Substitutions in a nanobody modelled against a Phytophthora fragariae Myb/SANT-like protein

The starting design was a 122-residue nanobody set against a mostly helical surface of a Myb/SANT-like DNA-binding domain-containing protein from Phytophthora fragariae. All structures and outcomes here were computed, and none was measured in an assay.

Target sequence: MDQVMVHDLMSLHYEAHAARFSKAKNNAALKEAWLLLSTELSTNQGMSISSEQCKNKLKWLKRKWAEYNADIRATGGG

Starting nanobody: DVQLVESGGGSVQAGGSLRLSCAASGRTEGIRVMAWFRQAPGKEREFVVAINLRNRITSYADSVKGRFTISVDNAKDTVYLQMNSLKPEDTAVYYCAAFARSIEDDELPAYWGLGTQVTVSS

Predicted complex (target, then binder):
């Protein structure tokens, strides 16, 4: 997933579809939210991107962001 | 709200063609994306194709690319799926979906049709 696609994924999750994720009360609602997000991402990018790819990429990005923040705090940032 | 009605499903031999229709009615002004999904018995619902109604950009699942074509009428209230070169693995219930973005406490839920059966025999 390239940088443009990642930016779009983040924008869709945290902005355009944010209410759909924050209001999801069960696994079925979350599954639907991911399905709809991946559907819009796919049309934005002109290629098929699965909900699982979106979920996994976001999970990976969150982990890397947490690792980056921990490194910055440990080194005093710069 | 929005109602979606699929039609055009049926039985066909492998190599055949079918054309599905999805008619949207009601308050359709906020709909940004319309899509087709399918679900075979014992499998999860999977993406087939979508179109952004604003700019007409489309996206196809790799398994249907080159065989299926999505189109929209000028009023943007009916979406069609032309299905050519059908294979037994295309057998599924096909669902139409329509949705908008949901960025705040807006009550713009996703809408789903009841589905139409497509059966492709070898």
């Amino acid at each position: 997933m390239d940088q443009v696609m990642v930016h779009d994924l983040m924008s869709l999750h945290y902005e355009a579809h944010a209410a759909r994720f924050s209001k999801a009360k069960n696994n079925a609602a979350l599954k639907e939210a991911w399905l709809l997000l991946s559907t819009e991402l796919s049309t934005n990018q002109g290629m098929s991107i699965s909900s699982e790819q979106c979920k996994n990429k976001l999970k990976w990005l969150k982990r890397k962001w947490a690792e980056y923040n921990a490194d910055i705090r440990a080194t005093g940032g710069g | 709200d929005v109602q979606l009605v699929e039609s055009g499903g049926g039985s066909v031999q492998a190599g055949g063609s079918l054309r599905l229709s999805c008619a949207a009615s009601g308050r359709t002004e906020g709909i940004r994306v319309m899509a087709w999904f399918r679900q075979a018995p014992g499998k999860e619902r999977e993406f087939v194709v979508a179109i952004n109604l604003r700019n007409r950009i489309t996206s196809y699942a790799d398994s249907v690319k080159g065989r299926f074509t999505i189109s929209v009428d000028n009023a943007k209230d009916t979406v069609y799926l032309q299905m050519n070169s059908l294979k037994p693995e295309d057998t599924a219930v096909y669902y139409c979906a329509a949705f908008a973005r949901s960025i705040e406490d807006d009550e713009l839920p996703a809408y789903w049709g009841l589905g139409t059966q497509v059966t492709v025999s070898s």

Numbering is sequential along each chain, with no antibody scheme. The binder's CDR3 lay along target Glu15 to Lys23, its framework covered target Leu35 and Thr39, and its CDR2 reached target Ser42 to Ser48. Binder Arg32 and Arg101 formed salt bridges with target Glu40. Each variant was compared with the template, meaning the best design so far.

The first variant carried p.Ser102Val and p.Asp106Gly in CDR3. Ser102 had made backbone hydrogen bonds with target Ala16, Ala18 and Ala19 and rested on Arg20, while Asp106 grazed target Lys23. It was predicted to bind far worse. No reliable pose emerged; a branched valine and a flexible glycine may have unsettled the loop.

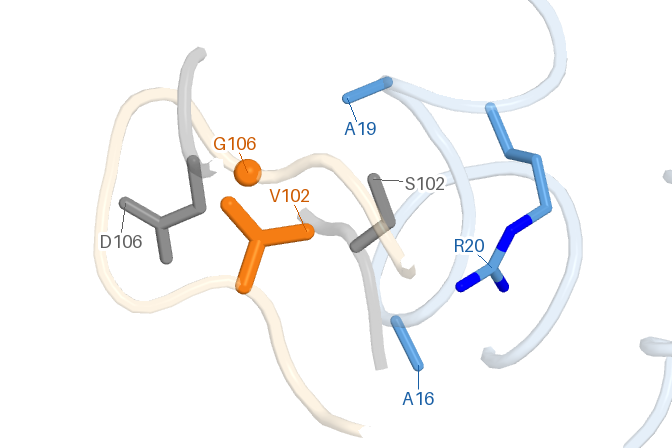
p.Ser102Val and p.Asp106Gly overlaid on the template's pose near target Ala16, Ala19 and Arg20, with old side chains gray, new ones orange and target residues blue. These views use one predicted model apiece and draw its polar contacts as dashes; some don't hold up in repeat predictions, and the text doesn't count them.

Next came p.Ile103Ser with p.Glu104Thr. Ile103 had packed against target Glu15 and Ala16, with a backbone bond to the latter, and Glu104 brushed target Ala19. The pair was computed to be strongly unfavorable. Its placement was uncertain, perhaps because serine offered too little nonpolar surface.

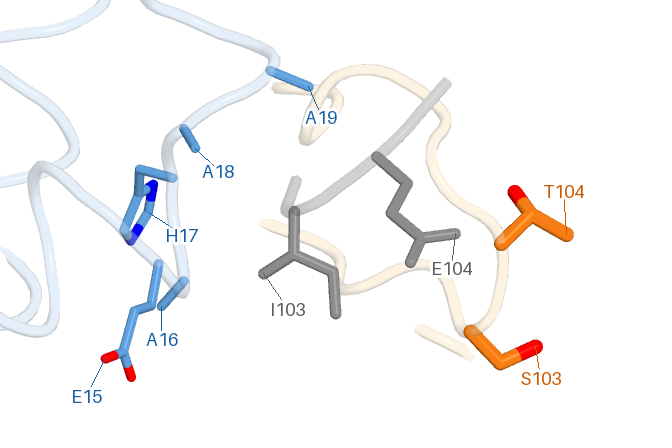
p.Ile103Ser and p.Glu104Thr overlaid on the template's pose beside target Glu15 to Ala19.

Another variant combined p.Ile103Glu at the same site with p.Ala110Pro, where alanine had touched target Leu36. This was predicted to be very harmful. The complex could not be modelled with confidence. Glutamate may have repelled target Glu15, or proline may have strained the loop.

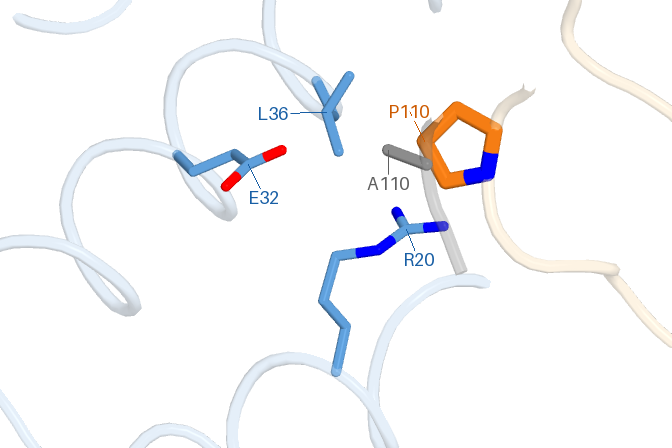
p.Ala110Pro with target Arg20, Glu32 and Leu36.

The substitutions p.Val33Ile and p.Ala110Val enlarged a CDR1 residue resting on target Glu40 and the CDR3 residue on target Leu36. The variant was predicted to bind far better and became the template. Ile33 now also reached target Thr43, Val110 stayed on Leu36, and the pose shifted. Binder Ala50 met target Thr43 and binder Leu108 met target Ala16, while binder Phe99 left target His17 and Glu40. Slightly bulkier nonpolar groups probably fitted the helix better, though neither was tested alone.

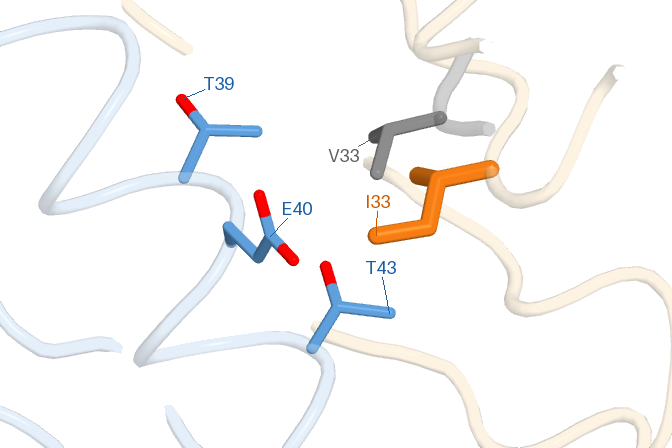
p.Val33Ile with target Thr39, Glu40 and Thr43.

On this template, p.Arg32Ile was paired with p.Leu108Ile. Arg32 had bridged to target Glu40, and Leu108 had packed on target Ala16 and bonded to Arg20 through its backbone. The result was computed to be highly unfavorable. Ile108 kept those contacts and added a backbone bond to Ala16, but Ile32 scarcely reached Glu40, making the loss of arginine the likelier cause.

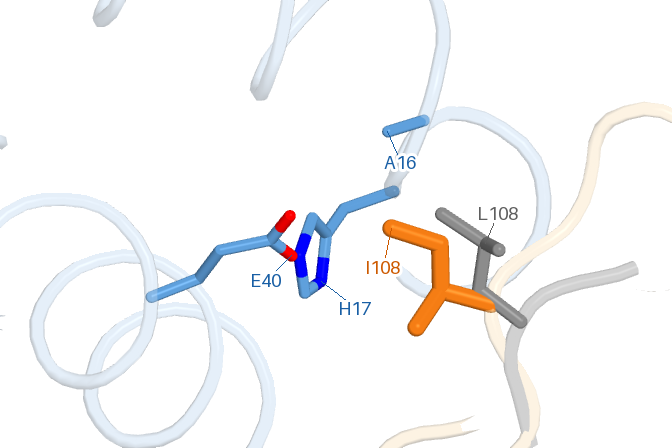
p.Leu108Ile with target Ala16, His17 and Glu40.

The following variant used p.Arg32Lys and p.Leu108Ile at those sites, plus p.Asn52Arg, where the CDR2 asparagine had skimmed target Thr43. Binding was predicted to be much worse. Lys32 kept the salt bridge, Arg52 hydrogen-bonded to target Asn44, and Ile108 behaved as before, so the contacts did not explain the drop.

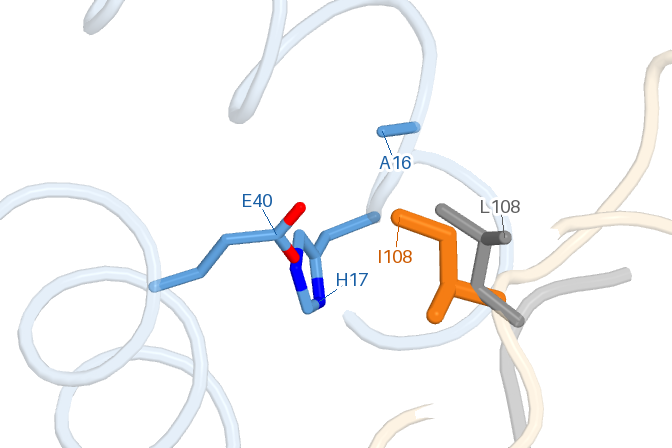
p.Leu108Ile beside target Ala16, His17 and Glu40.

Then p.Ile57Tyr, p.Leu108Ile and p.Pro109Val went in together. Ile57 had lightly touched target Thr43 and Gly46, Leu108 lay on target Ala16, and Pro109 grazed target Arg20. The set was predicted to be harmful. Tyr57 packed on target Gln45 and Gly46, and Ile108 spread to target His17 and Glu40, but binder Arg32 lost its salt bridge. Removing the proline may have loosened CDR3.

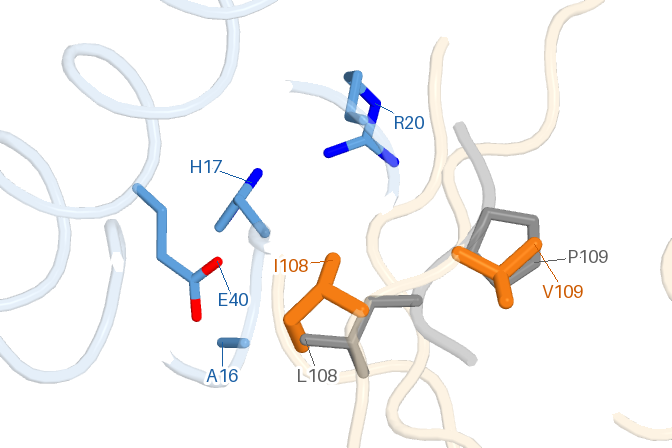
p.Leu108Ile and p.Pro109Val with target Ala16, His17, Arg20 and Glu40.

A further variant joined p.Leu108Ile, at the target Ala16 contact, to p.Thr58Asn, where threonine had brushed target Gly46 and Met47. It was predicted to be harmless, with no real gain, so the template stayed. Asn58 remained peripheral, and binder Glu107 engaged target Ala19 and Arg20, while binder Ala50 left target Thr43. Isoleucine at 108 thus seemed tolerated, casting suspicion on its earlier partners.

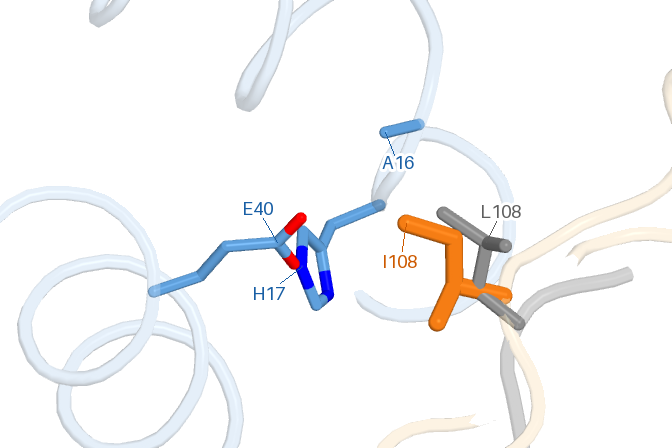
p.Leu108Ile near target Ala16, His17 and Glu40.

The next set was p.Ile51Val, p.Ser59Lys and p.Val110Ile. Ile51 had hardly touched target Thr43, Ser59 sat on target Ser42 and bonded to the Met47 backbone, and Val110 lay on target Leu36. It was computed to be very unfavorable. No dependable pose was found; the larger residues at 59 or 110 may have crowded the interface.

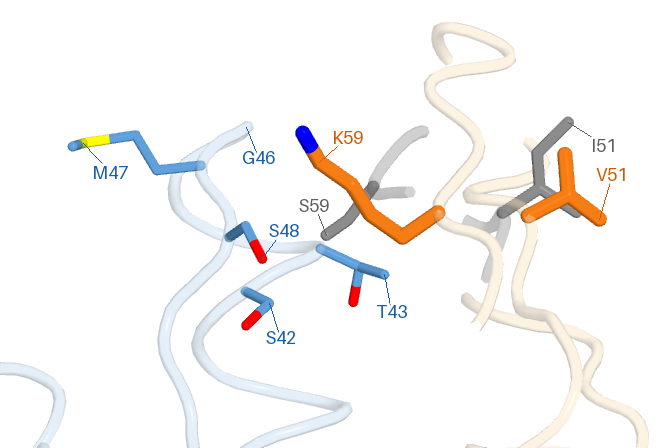
p.Ser59Lys and p.Ile51Val with target Ser42, Thr43, Gly46, Met47 and Ser48.

With p.Ile33Ser, p.Ser59Asn and p.Leu108His, the residues replaced had contacted target Glu40 and Thr43, Ser42 and Met47, and Ala16 and Arg20, respectively. Predicted binding was about unchanged, and the template was kept. Ser33 retained Thr43, Asn59 rested on Met47, and His108 hydrogen-bonded to Glu40. That bond may have offset the loss of binder Arg32's salt bridge, which was evidently not essential here.

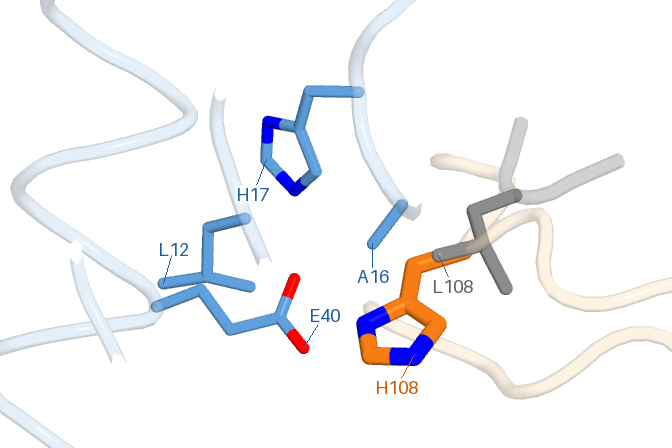
p.Leu108His with target Leu12, Ala16, His17 and Glu40.

In another variant, p.Arg32Tyr replaced the partner of target Glu40, and p.Ile57Tyr replaced a light contact with target Thr43 and Gly46. It was predicted to bind far worse. Tyr32 packed on Glu40 and hydrogen-bonded to it, while Tyr57 only skimmed the surface. A neutral ring was probably a poor stand-in for arginine, although Tyr57 could have contributed.

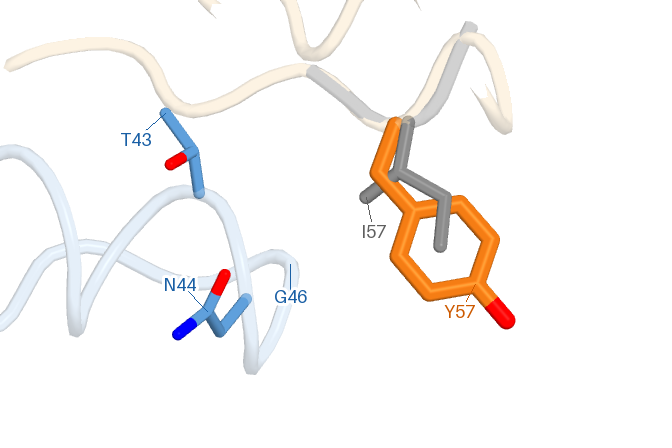
p.Ile57Tyr with target Thr43, Asn44 and Gly46.

Next were p.Ile57Lys, p.Asp106Asn and p.Leu108Ile. Ile57 had grazed target Thr43 and Gly46, Asp106 had no stable contact, and Leu108 lay on target Ala16. The combination was predicted to be helpful and became the template. Lys57 bonded to the backbone of target Asn44 and packed on Gly46. Asn106 paired backbones with target Ala18 and Ala19, binder Glu107 did so with target Ala16, and Ile108 added target His17. Lysine plausibly suited the exposed carbonyls at the helix end, and shedding a negative charge may have let CDR3 settle closer, but the credit could not be divided.

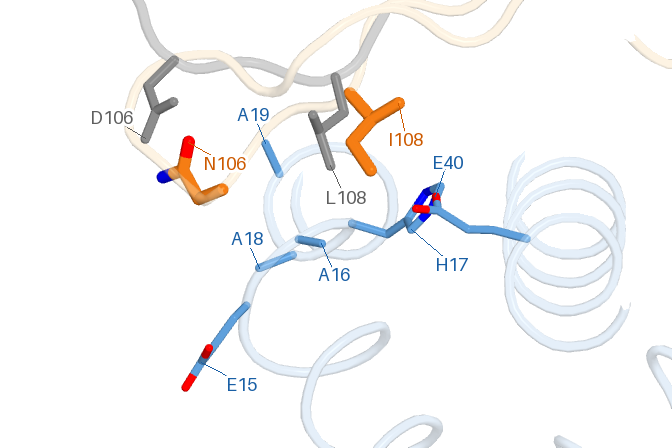
p.Leu108Ile and p.Asp106Asn with target Glu15 to Ala19 and Glu40.

From there, p.Arg32Ile was tried with p.Glu107Leu. Arg32 had bridged to target Glu40, while Glu107 had contacted target Ala16 and Ala19 and formed a salt bridge with Lys23. The pair was computed to be strongly unfavorable. Both new residues made only glancing contact, and binder Lys57 and Asn106 lost hydrogen bonds, suggesting a wider loosening.

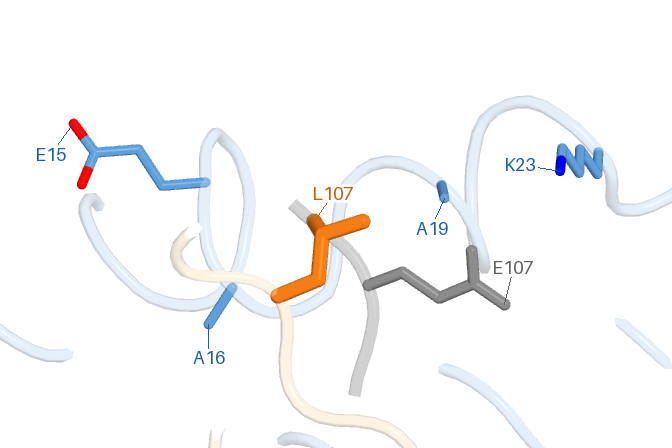
p.Glu107Leu with target Glu15, Ala16, Ala19 and Lys23.

The substitutions p.Arg32Trp, p.Ala50Gly and p.Phe99Tyr changed residues that had met target Glu40, Thr43, and Leu36 and Thr39, respectively. Predicted binding was worse. Trp32 packed on Glu40 and Tyr99 added a bond to the Leu36 backbone, but Gly50 nearly lost Thr43, and framework packing on target Lys31 and Leu35 dropped away. The new contacts apparently did not make up for these losses and the missing arginine.

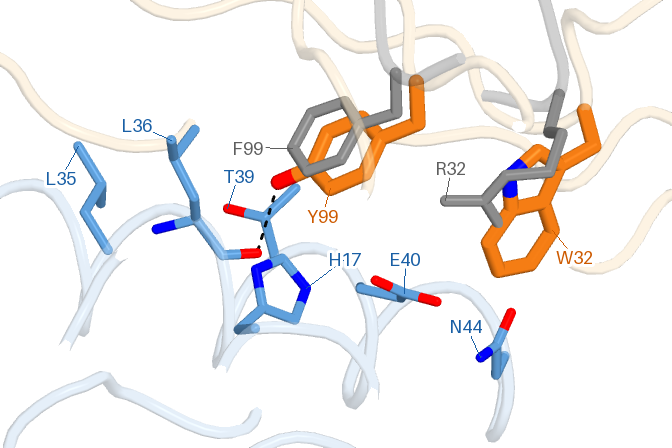
p.Phe99Tyr and p.Arg32Trp with target His17, Leu35, Leu36, Thr39, Glu40 and Asn44.

Another set comprised p.Arg32Lys, p.Ser59Asp and p.Ile108Val, at the contacts with target Glu40, Ser42 and Met47, and Ala16 and His17, respectively. It was predicted to be very harmful. Lys32 kept the bridge, Asp59 bonded to target Ser48, and Val108 held its packing, but binder Lys57 lost its contacts and binder Glu107 left target Lys23. With both Lys32 variants faring poorly, arginine's broad guanidinium group may have mattered beyond its charge.

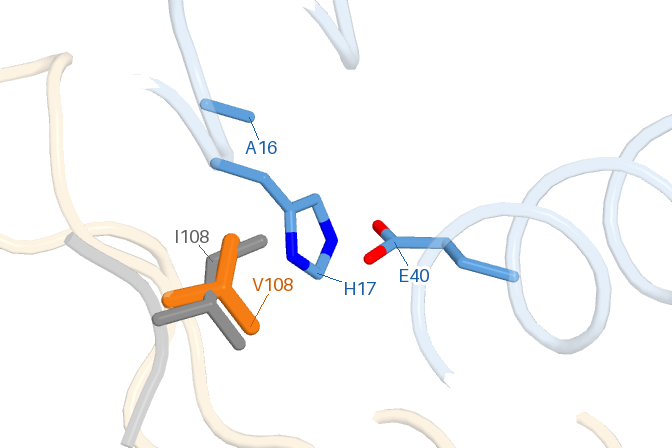
p.Ile108Val with target Ala16, His17 and Glu40.

Then p.Arg32Ile, at the target Glu40 bridge, was combined with p.Arg101Lys, whose arginine by now had no steady target contact. The variant was predicted to bind much worse. Ile32 barely reached Glu40, Lys101 stayed clear of the target, and binder Lys57 and Asn106 lost bonds. Since the change at 101 was mild and outside the interface, position 32 was probably responsible.

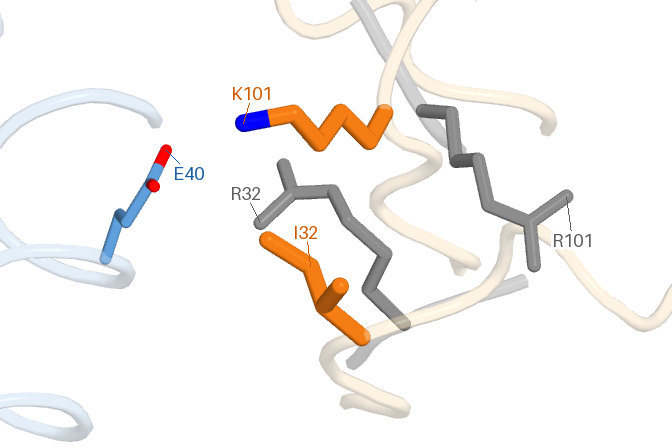
p.Arg32Ile and p.Arg101Lys with target Glu40.

The pair p.Ala50Phe and p.Phe99Arg altered residues packed on target Thr43 and on target Leu36 and Thr39, respectively. It was computed to be highly unfavorable. The binder had no convincing placement. A ring may not have fitted at 50, and a charge at 99 probably suited the largely nonpolar patch poorly.

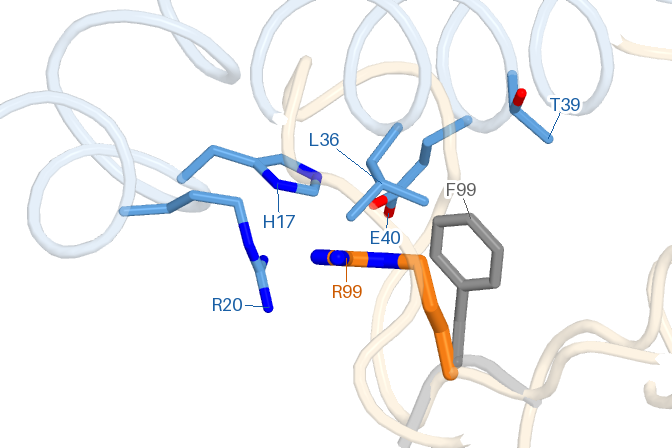
p.Phe99Arg overlaid on the template's pose near target His17, Arg20, Leu36, Thr39 and Glu40.

A different variant coupled p.Gly30Ser, at a CDR1 position without stable contact, with p.Glu107Leu, at the residue touching target Ala16, Ala19 and Lys23. This was predicted to be harmless but no improvement, leaving the template in place. Ser30 stayed off the target, and Leu107 kept the Ala16 backbone bond and Ala19 packing. The Lys23 salt bridge therefore looked dispensable.

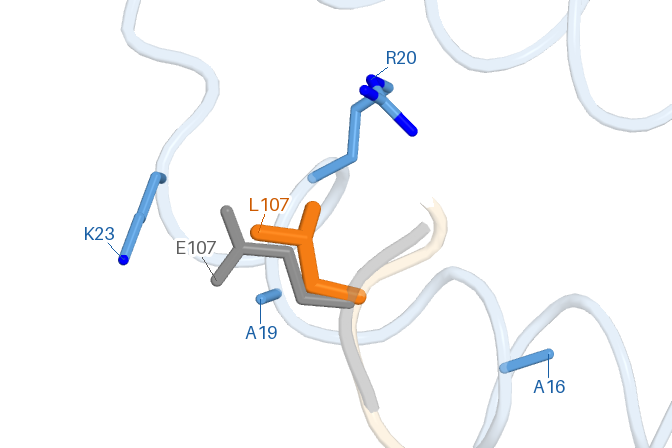
p.Glu107Leu with target Ala16, Ala19, Arg20 and Lys23.

The substitutions p.Arg32Ile and p.Glu107Leu, at the bridges to target Glu40 and Lys23, were also tried with p.Asp105Thr, where aspartate had brushed target Glu15 and Ala16. Binding was predicted to be far worse. Ile32 only grazed Glu40, Thr105 made no steady contact, Leu107 held just Ala19, and binder Asn106 lost its backbone bonds. As Leu107 had been tolerated, removing Arg32 was again the likeliest cause.

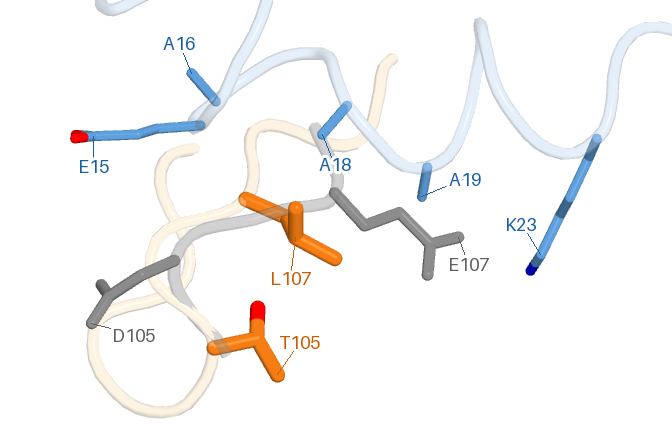
p.Glu107Leu and p.Asp105Thr with target Glu15, Ala16, Ala18, Ala19 and Lys23.

The best design overall carried p.Val33Ile, p.Ile57Lys, p.Asp106Asn, p.Leu108Ile and p.Ala110Val. It was predicted to bind far better than the start, with a confidently modelled interface.

Final nanobody: DVQLVESGGGSVQAGGSLRLSCAASGRTEGIRIMAWFRQAPGKEREFVVAINLRNRKTSYADSVKGRFTISVDNAKDTVYLQMNSLKPEDTAVYYCAAFARSIEDNEIPVYWGLGTQVTVSS

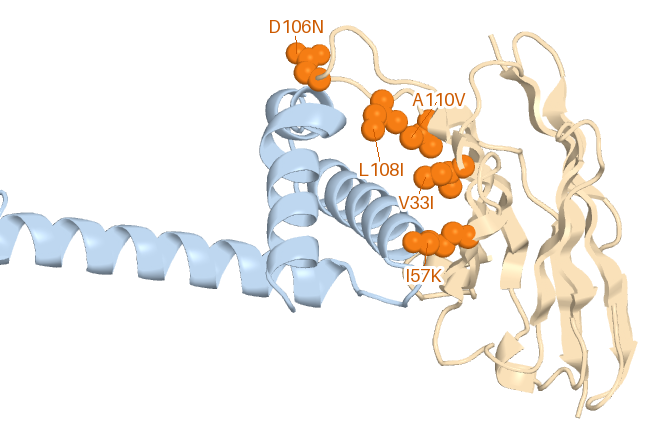
The whole final complex, with the target pale blue, the binder pale orange and side chains that differ from the start as orange spheres.

For this target, the predictions favored arginine at binder position 32, facing target Glu40. Every variant replacing it fared worse, even with lysine, though it was never changed alone. They also favored a nonpolar surface over target Leu35, Leu36, Thr39 and Thr43, supplied by binder Phe37, Phe47, Phe99 and Trp112, a small Ala50, and modestly sized Ile33 and Val110. On one side, CDR3 residues Asn106 to Ile108 bonded through their backbone to target Ala16 to Arg20, with some freedom in the side chains at 107 and 108. On the other, binder Lys57 and a small polar residue at 59 met the target's helix end and loop from Ser42 to Met47. The substitutions to avoid, judged only in combinations, were tyrosine at 57, charged residues at 59 or 99, a large ring at 50, proline at 110, and changes at 102 or 103 while that stretch held the target.